# Design review: a minibinder for the MmcB-related DNA repair protein

The starting design is a 68-residue minibinder that rests its second and third helices against the target, a DNA repair protein MmcB-related protein from Alphaproteobacteria.

Target sequence: MSDDIAASVSDADSRPGKPGLPAGPEDPGLPAGGAPPIFRGVRRALAMRGYASLTEFRLASGRRADVLAIDEAGGILIIEVKSGVPDFRSDQKWREYRDWCDAFYFAVDDGFPTELIPPDCGVMVADAYGAEILREAPVTKLAAARRKTLLLRAAMTGAGRLHRIEDPMFTQM

Starting design: DLRELIRKIAAEFGENPNDNDVEIYVAMYLQMKKDLEKANGDKPLSDEEVVEYMFYRKIKMVYRARRQ

Predicted complex (target, then binder):
């Protein structure tokens, strides 16, 4: 995807014809109560880029990735959402996820100091409504056997969750 | 209609969304309008204001993140 956004951001910030946030009724901004989840913004942006996604995805190791995303070519992304610097610094478990995807991203809000994120990780900035890629992740393609296992696990997880939504009385498959 | 408005304003921001993207933007608009109405009480924004804010917020978010 070309990033017309980078060009638009430069023009929008410097152009007087596109003012910032409207004043008045929006003075307090969007409410922080029940804070809009970055997950929703990340997943909407992934969908616009051709990725379907699952949250809280259980890997074979037993760990749960925040977001697993797959596209029609069988590409696999993992996105870890960090709520702030203490959350980021206290959690070193994300290193394992890089072995389970083709590309790995952190997703953070626009107040996060992104220079703290290792340069070999991708970075998304997100809010409750969307996300933008600030730094593309390096790609390390998964071996074919692991890719197949992950895609099957994603399919089983998605199908199982959908079945429970469509039949809430169902207690097992 | 809302979809035509979204395409018009998206173009002003340099975007040309396909039909699926437009539906995602409709979902964003509906959620954002609901959130803004709760935050702002009795002063609703026009559809144009909400849609313009929807696109501008993406750009502001990138600028703020890169200036950190």
């Amino acid at each position: 995807m070309s990033d017309d956004i980078a060009a638009s951001v430069s023009d929008a910030d410097s152009r007087p014809g596109k003012p910032g946030l409207p004043a008045g009724p929006e003075d307090p901004g969007l409410p922080a109560g029940g804070a809009p989840p970055i997950f929703r913004g990340v997943r909407r942006a992934l969908a616009m880029r051709g990725y379907a996604s699952l949250t809280e995805f259980r890997l074979a190791s037993g760990r749960r990735a925040d977001v697993l995303a797959i596209d029609e070519a069988g590409g696999i992304l993992i996105i870890e959402v960090k709520s702030g610097v203490p959350d980021f610094r206290s959690d070193q478990k994300w290193r394992e996820y890089r072995d389970w995807c083709d590309a790995f991203y952190f997703a953070v809000d626009d107040g996060f100091p992104t220079e703290l994120i290792p340069p070999d990780c991708g970075v998304m900035v997100a809010d409750a409504y969307g996300a933008e890629i600030l730094r593309e992740a390096p790609v390390t393609k998964l071996a074919a056997a692991r890719r197949k296992t992950l895609l099957l696990r994603a399919a089983m997880t998605g199908a199982g969750r959908l079945h429970r939504i469509e039949d809430p009385m169902f207690t097992q498959m | 209609d809302l979809r035509e408005l979204i395409r018009k304003i998206a173009a002003e921001f340099g975007e040309n969304p396909n039909d699926n993207d437009v539906e995602i933007y409709v979902a964003m608009y509906l959620q954002m309008k609901k959130d803004l109405e709760k935050a702002n009480g009795d002063k609703p924004l026009s559809d144009e204001e909400v849609v313009e804010y929807m696109f501008y917020r993406k750009i502001k978010m990138v600028y703020r993140a890169r200036r950190q």

Binder helix 2 lies along the target's helical residues R40, R44, A47 and M48 and reaches its loop residue Y129. Helix 3 crosses the target's strand residues V125, A126 and L134, forming salt bridges with target D110, D127 and E132.

All structures and effects on binding here are computational predictions, not measurements.

## 1. M61Q

With M61Q in place, the binder is predicted to bind worse. In helix 3, M61 nestles against target D110, V125, A126, D127 and A131. Glutamine keeps only the V125 packing and adds a hydrogen bond to D127. That bond probably cannot repay the lost nonpolar contact. The starting design remains the incumbent.

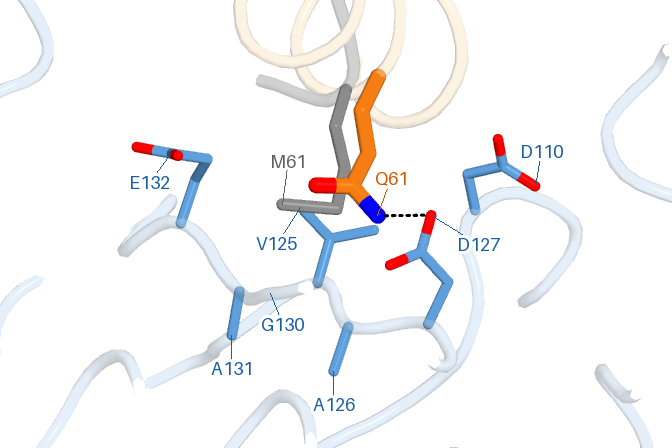
M61Q, old side chain gray and new orange, with target residues including V125 and D127 in blue. These views use one predicted model apiece and draw its polar contacts as dashes; the text counts only contacts that most of the models share.

## 2. D21Q

For D21Q, the computed call is better. Both side chains touch target M48 from helix 2, but glutamine also hydrogen-bonds to its backbone. The longer, neutral side chain offers a donor that aspartate lacks, which likely explains the gain. This variant becomes the incumbent.

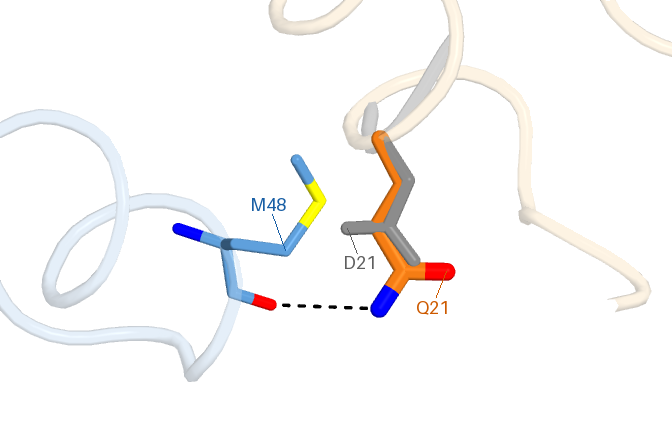
D21Q beside target M48, with the old binder laid onto the new pose.

## 3. Y53L, R57F, R67L

Relative to the incumbent, Y53L, R57F and R67L are predicted to strongly disfavor complex formation. No reliable pose emerges. In the incumbent's helix 3, Y53 lies against target residues P25 to P28 and L30, R57 pairs with target D127 and touches Y129, and R67 sits near the like-charged target R15. Losing the salt bridge and aromatic packing may outweigh any relief from repulsion, but no replacement is isolated. None is kept.

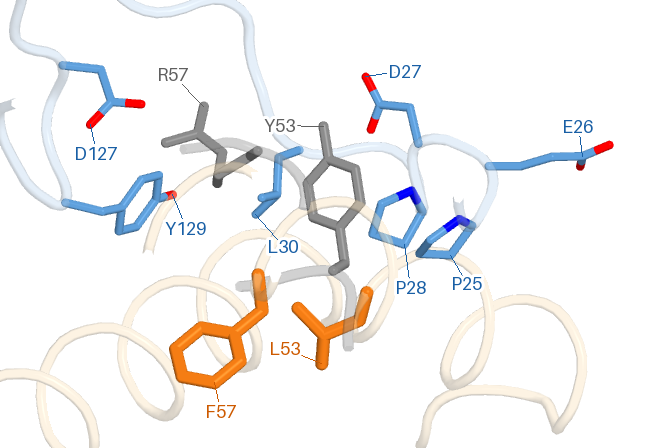
Y53L and R57F laid onto the earlier pose, near target P25 to P28, L30, D127 and Y129.

## 4. M28I, Q31H

The model reports improved binding for M28I with Q31H. In helix 2, position 28 trades target Y129 for R44. Histidine retains glutamine's packing against target R40 and Y129, adds R44 and A128, and hydrogen-bonds to R44 instead of R40. Binder A27 loses its backbone bond to target R44, while binder D35 and L36 gain loop contacts. A closer fit around target R44 may be responsible. Both replacements carry forward and share the credit.

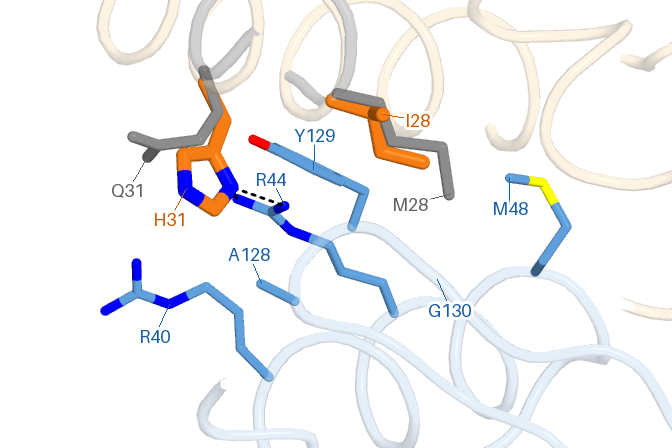
M28I and Q31H among target R40, R44, A128 and Y129.

## 5. R67G

R67G leaves predicted binding about as strong as before. Near the end of helix 3, arginine touches target D13 and hydrogen-bonds to its backbone. Glycine instead bonds to target R15 through its own backbone, and binder Q68 leaves target F112. The arginine side chain appears dispensable, but the incumbent stays.

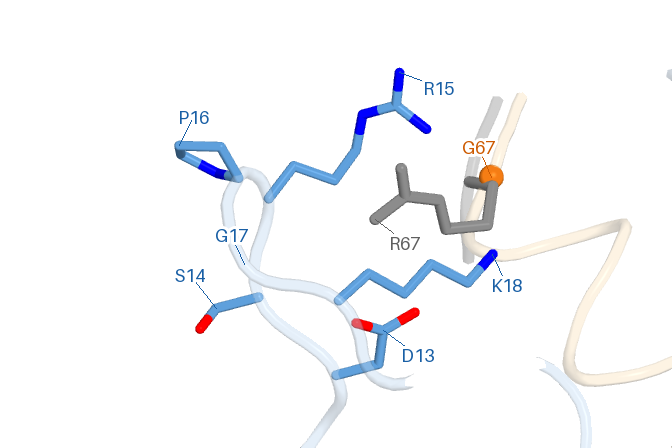
R67G beside target residues D13 to K18.

## 6. I28A, F55L

With I28A and F55L in place, the binder is expected to bind worse. The pose shifts, A28 touches target M48 instead of R44, and binder H31 loses target R44 and A128. Position 55 has no steady target contact either way. Alanine may be too small to support the fit around R44, although F55L could also disturb the binder's fold. Both are dropped.

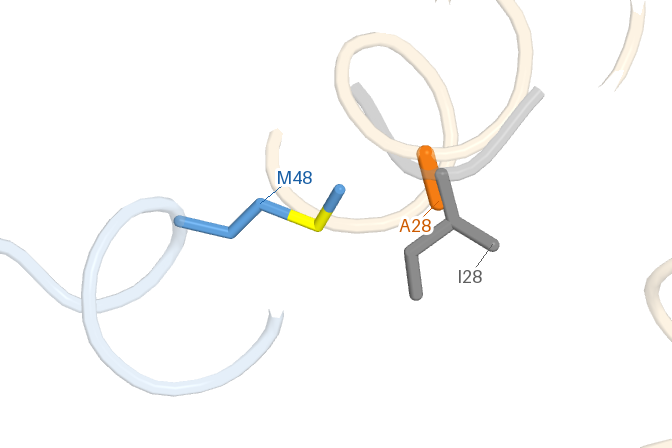
I28A near target M48, with the old binder laid onto the new pose.

## 7. M32L, I59V

For M32L with I59V, the computed call is no real difference. Leucine in helix 2 keeps target Y129 but gives up L30, while valine in helix 3 meets target P22 as isoleucine does. A new salt bridge from binder K60 to target D27 may offset the packing lost along helix 2. The incumbent stands.

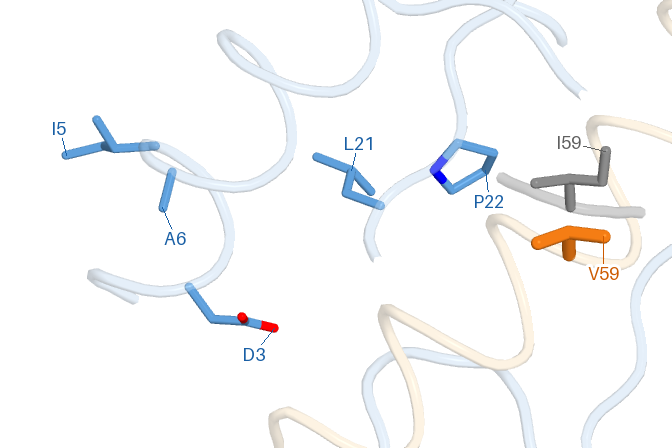
I59V near target I5, A6, L21 and P22.

## 8. A10G

Relative to the incumbent, A10G seems to leave modelled complex formation unaffected. Neither residue holds a target contact from this helix 1 position. Glycine can loosen a helix, and binder D35 and A39 lose some packing, yet no clear cost appears. The replacement is not adopted.

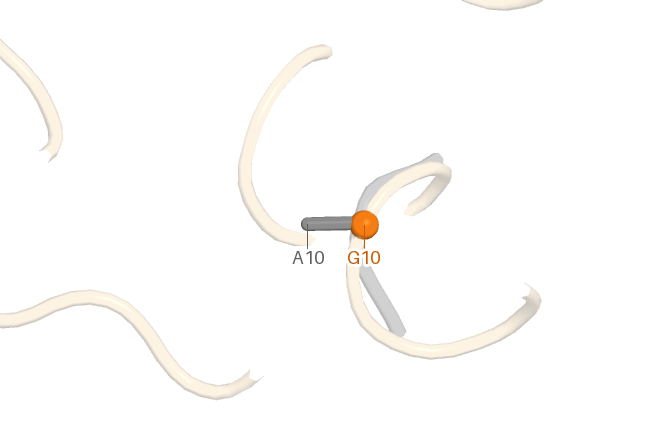
A10G, with no target residue close enough to draw.

## 9. Y63D, R67E

The model reports essentially unaltered binding for Y63D with R67E. Both original helix 3 residues hydrogen-bond to target D13, and Y63 also touches target L21. Neither acid finds a lasting partner. The pose shifts, bringing binder L36 against target P22 and binder N40 against target A23, perhaps in compensation. The incumbent is retained.

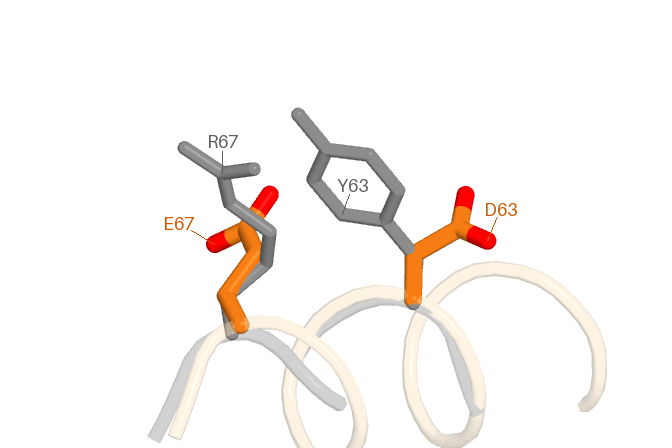
Y63D and R67E, with the old binder laid onto the new pose and no target residue near enough to draw.

## 10. E15K, K43F, R67H

E15K, K43F and R67H leave a much weaker predicted binder. The model cannot place it with confidence. In the incumbent, loop residues E15 and K43 have no steady target contact, and R67 meets target D13 but tolerates glycine. The contacts therefore do not explain so large a loss. All three are discarded.

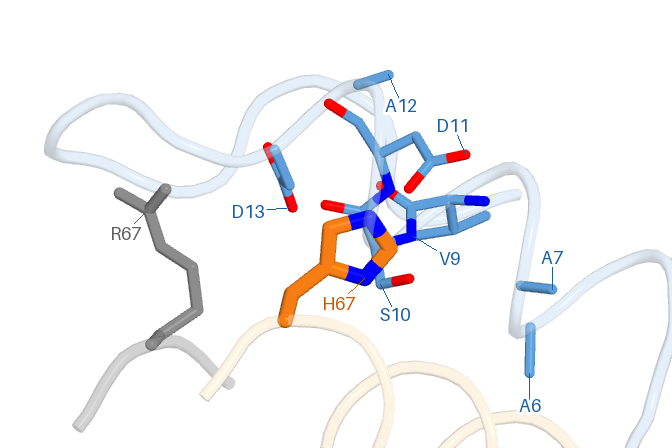
R67H laid onto the earlier pose, near target V9 to D13.

## 11. K58R, M61L, R67G

With K58R, M61L and R67G in place, the binder is predicted to bind about the same. Arginine preserves lysine's salt bridge to target E132. Leucine covers target V125, A126 and D127 as methionine does, exchanging A131 for D110. Glycine gives up target D13 and only grazes K18. Conserving the charge at 58 and the nonpolar bulk at 61 plausibly maintains the interface. The incumbent is unchanged.

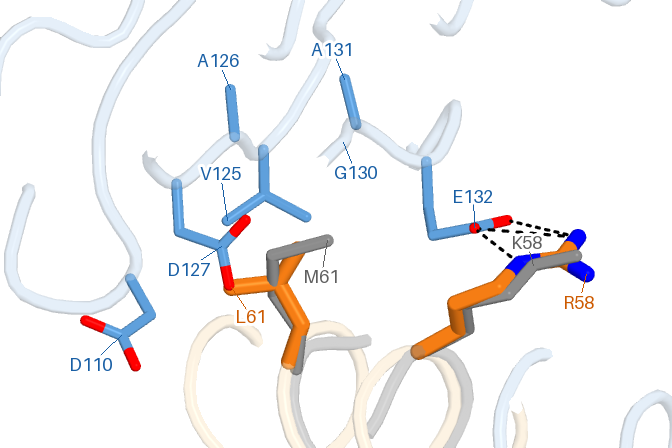
K58R and M61L against target D110, V125, D127 and E132.

## 12. I24V, Y56R, M61L

For I24V, Y56R and M61L, the computed call is better. Valine keeps target A47 and M48 and adds R44. Arginine at 56 finds no stable partner, releasing tyrosine's hold on target P22 to P25. Leucine again swaps target A131 for D110.

In the shifted pose, binder N20 hydrogen-bonds to the backbone of target A47 and binder I28 reaches target Y129, while binder D35 and L36 shed loop contacts. Helix 2 may now sit better, though no single replacement can be credited. All three enter the incumbent.

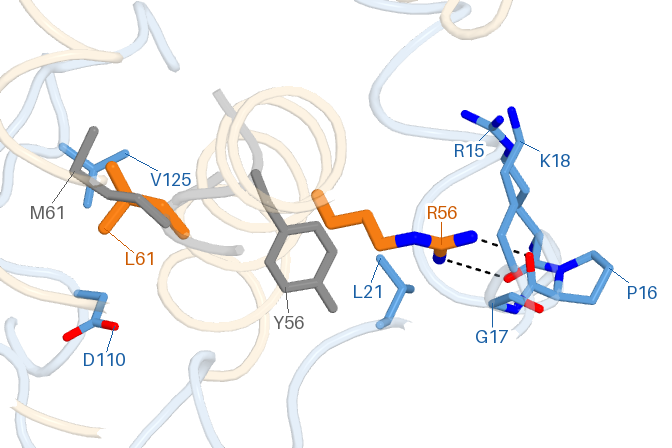
Y56R and M61L with target R15 to K18, L21, D110 and V125.

## 13. E15Q, R57I, A65P

Relative to the incumbent, E15Q, R57I and A65P are expected to sharply disfavor complex formation. The variant has no dependable placement. E15Q removes a like charge near target D3, but isoleucine cannot reproduce the R57 salt bridge to target D127. Proline may also distort helix 3 where A65 fits against target D110, V125 and L134. Either could account for the loss, and the variant is set aside.

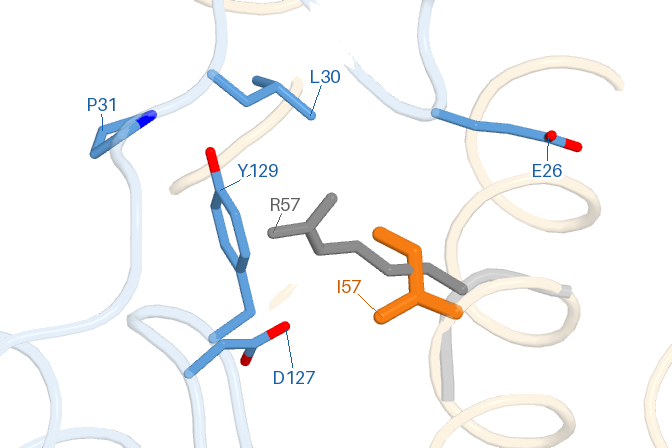
R57I laid onto the earlier pose, near target L30, D127 and Y129.

## 14. I28V, K58E, R64A

The model reports severely impaired binding for I28V, K58E and R64A. Valine keeps target R44 but loses Y129. Glutamate turns the salt bridge with target E132 into a meeting of like charges, and alanine touches target D110 without arginine's charge pairing. The pose shifts and further packing is lost. Poorer charge complementarity is the likeliest cause, though the effects are not separated. The incumbent holds.

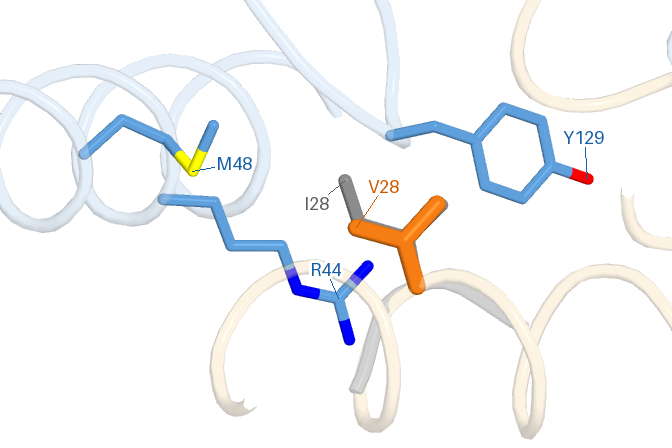
I28V among target R44, M48 and Y129.

## 15. L45V, E52Y

L45V and E52Y leave a roughly equal predicted binder. Neither position 45, in a loop, nor 52, in helix 3, engages the target steadily before or after, which may explain the tolerance. The pose moves and binder I28 loses target Y129 without evident penalty. Neither replacement is kept.

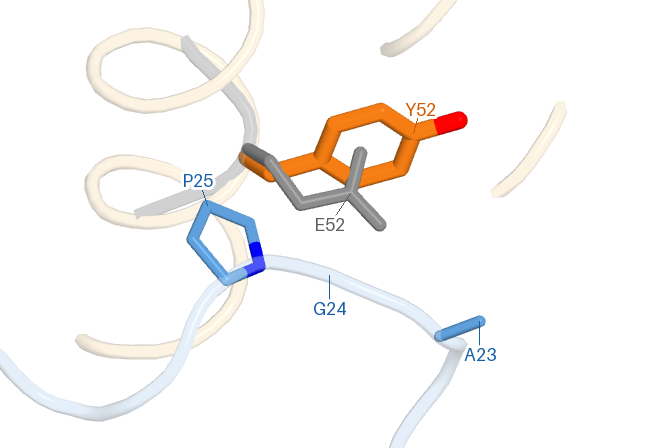
E52Y near target A23, G24 and P25, with the old binder laid onto the new pose.

## 16. R57H, Q68R

With R57H and Q68R in place, the binder is predicted to bind far worse. Histidine loses arginine's salt bridge to target D127 and its contact with Y129, while the terminal residue leaves target G111. The pose shifts, separating binder I28 from target Y129. Histidine is probably too short and too weakly charged to replace arginine, although Q68R may contribute. The incumbent stays.

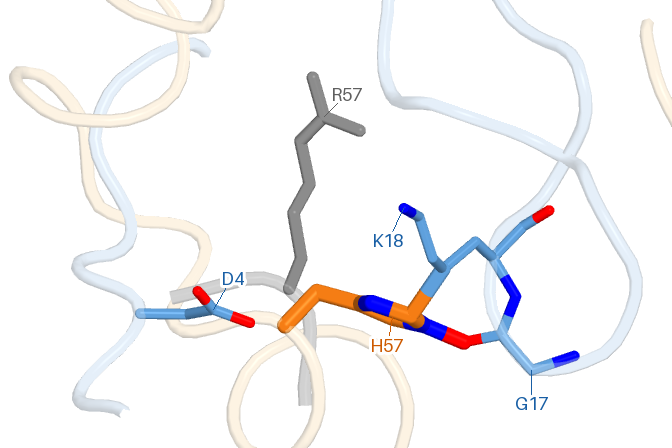
R57H near target D4, G17 and K18, with the old binder laid onto the new pose.

## The final design and what the target wants

The best design is variant 12, carrying D21Q, I24V, M28I, Q31H, Y56R and M61L. It is predicted to bind far better than the starting design, and its interface is modelled with confidence.

Final design: DLRELIRKIAAEFGENPNDNQVEVYVAIYLHMKKDLEKANGDKPLSDEEVVEYMFRRKIKLVYRARRQ

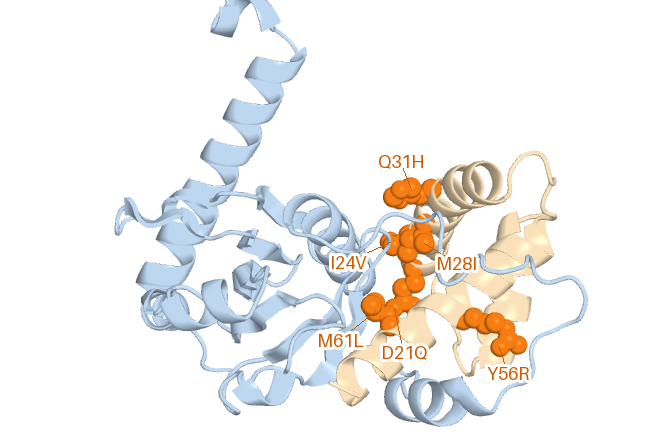
The final complex, target pale blue and binder pale orange, with side chains that differ from the start as orange spheres.

On helix 2, the predictions favor a hydrogen-bond donor at 21 for the backbone of target M48. They also favor branched nonpolar residues at 24 and 28 and histidine at 31, together covering target R44, A47, M48 and Y129, although those preferences rest on combined replacements.

On helix 3, they favor positive R57, K58 and R64 opposite target D127, E132 and D110, respectively. Between these charges, methionine or leucine at 61 covers target V125 and A126, with binder V62 and A65 extending the nonpolar contact to target L134. Contacts with the target's D13 and P22 to P25 appear dispensable.

The predictions argue against glutamine at 61. With less certainty about individual causes, they also discourage alanine at 28, proline at 65 and removing the three positive charges. Every variant that replaces R57 is predicted to bind far worse, though each also carries other replacements.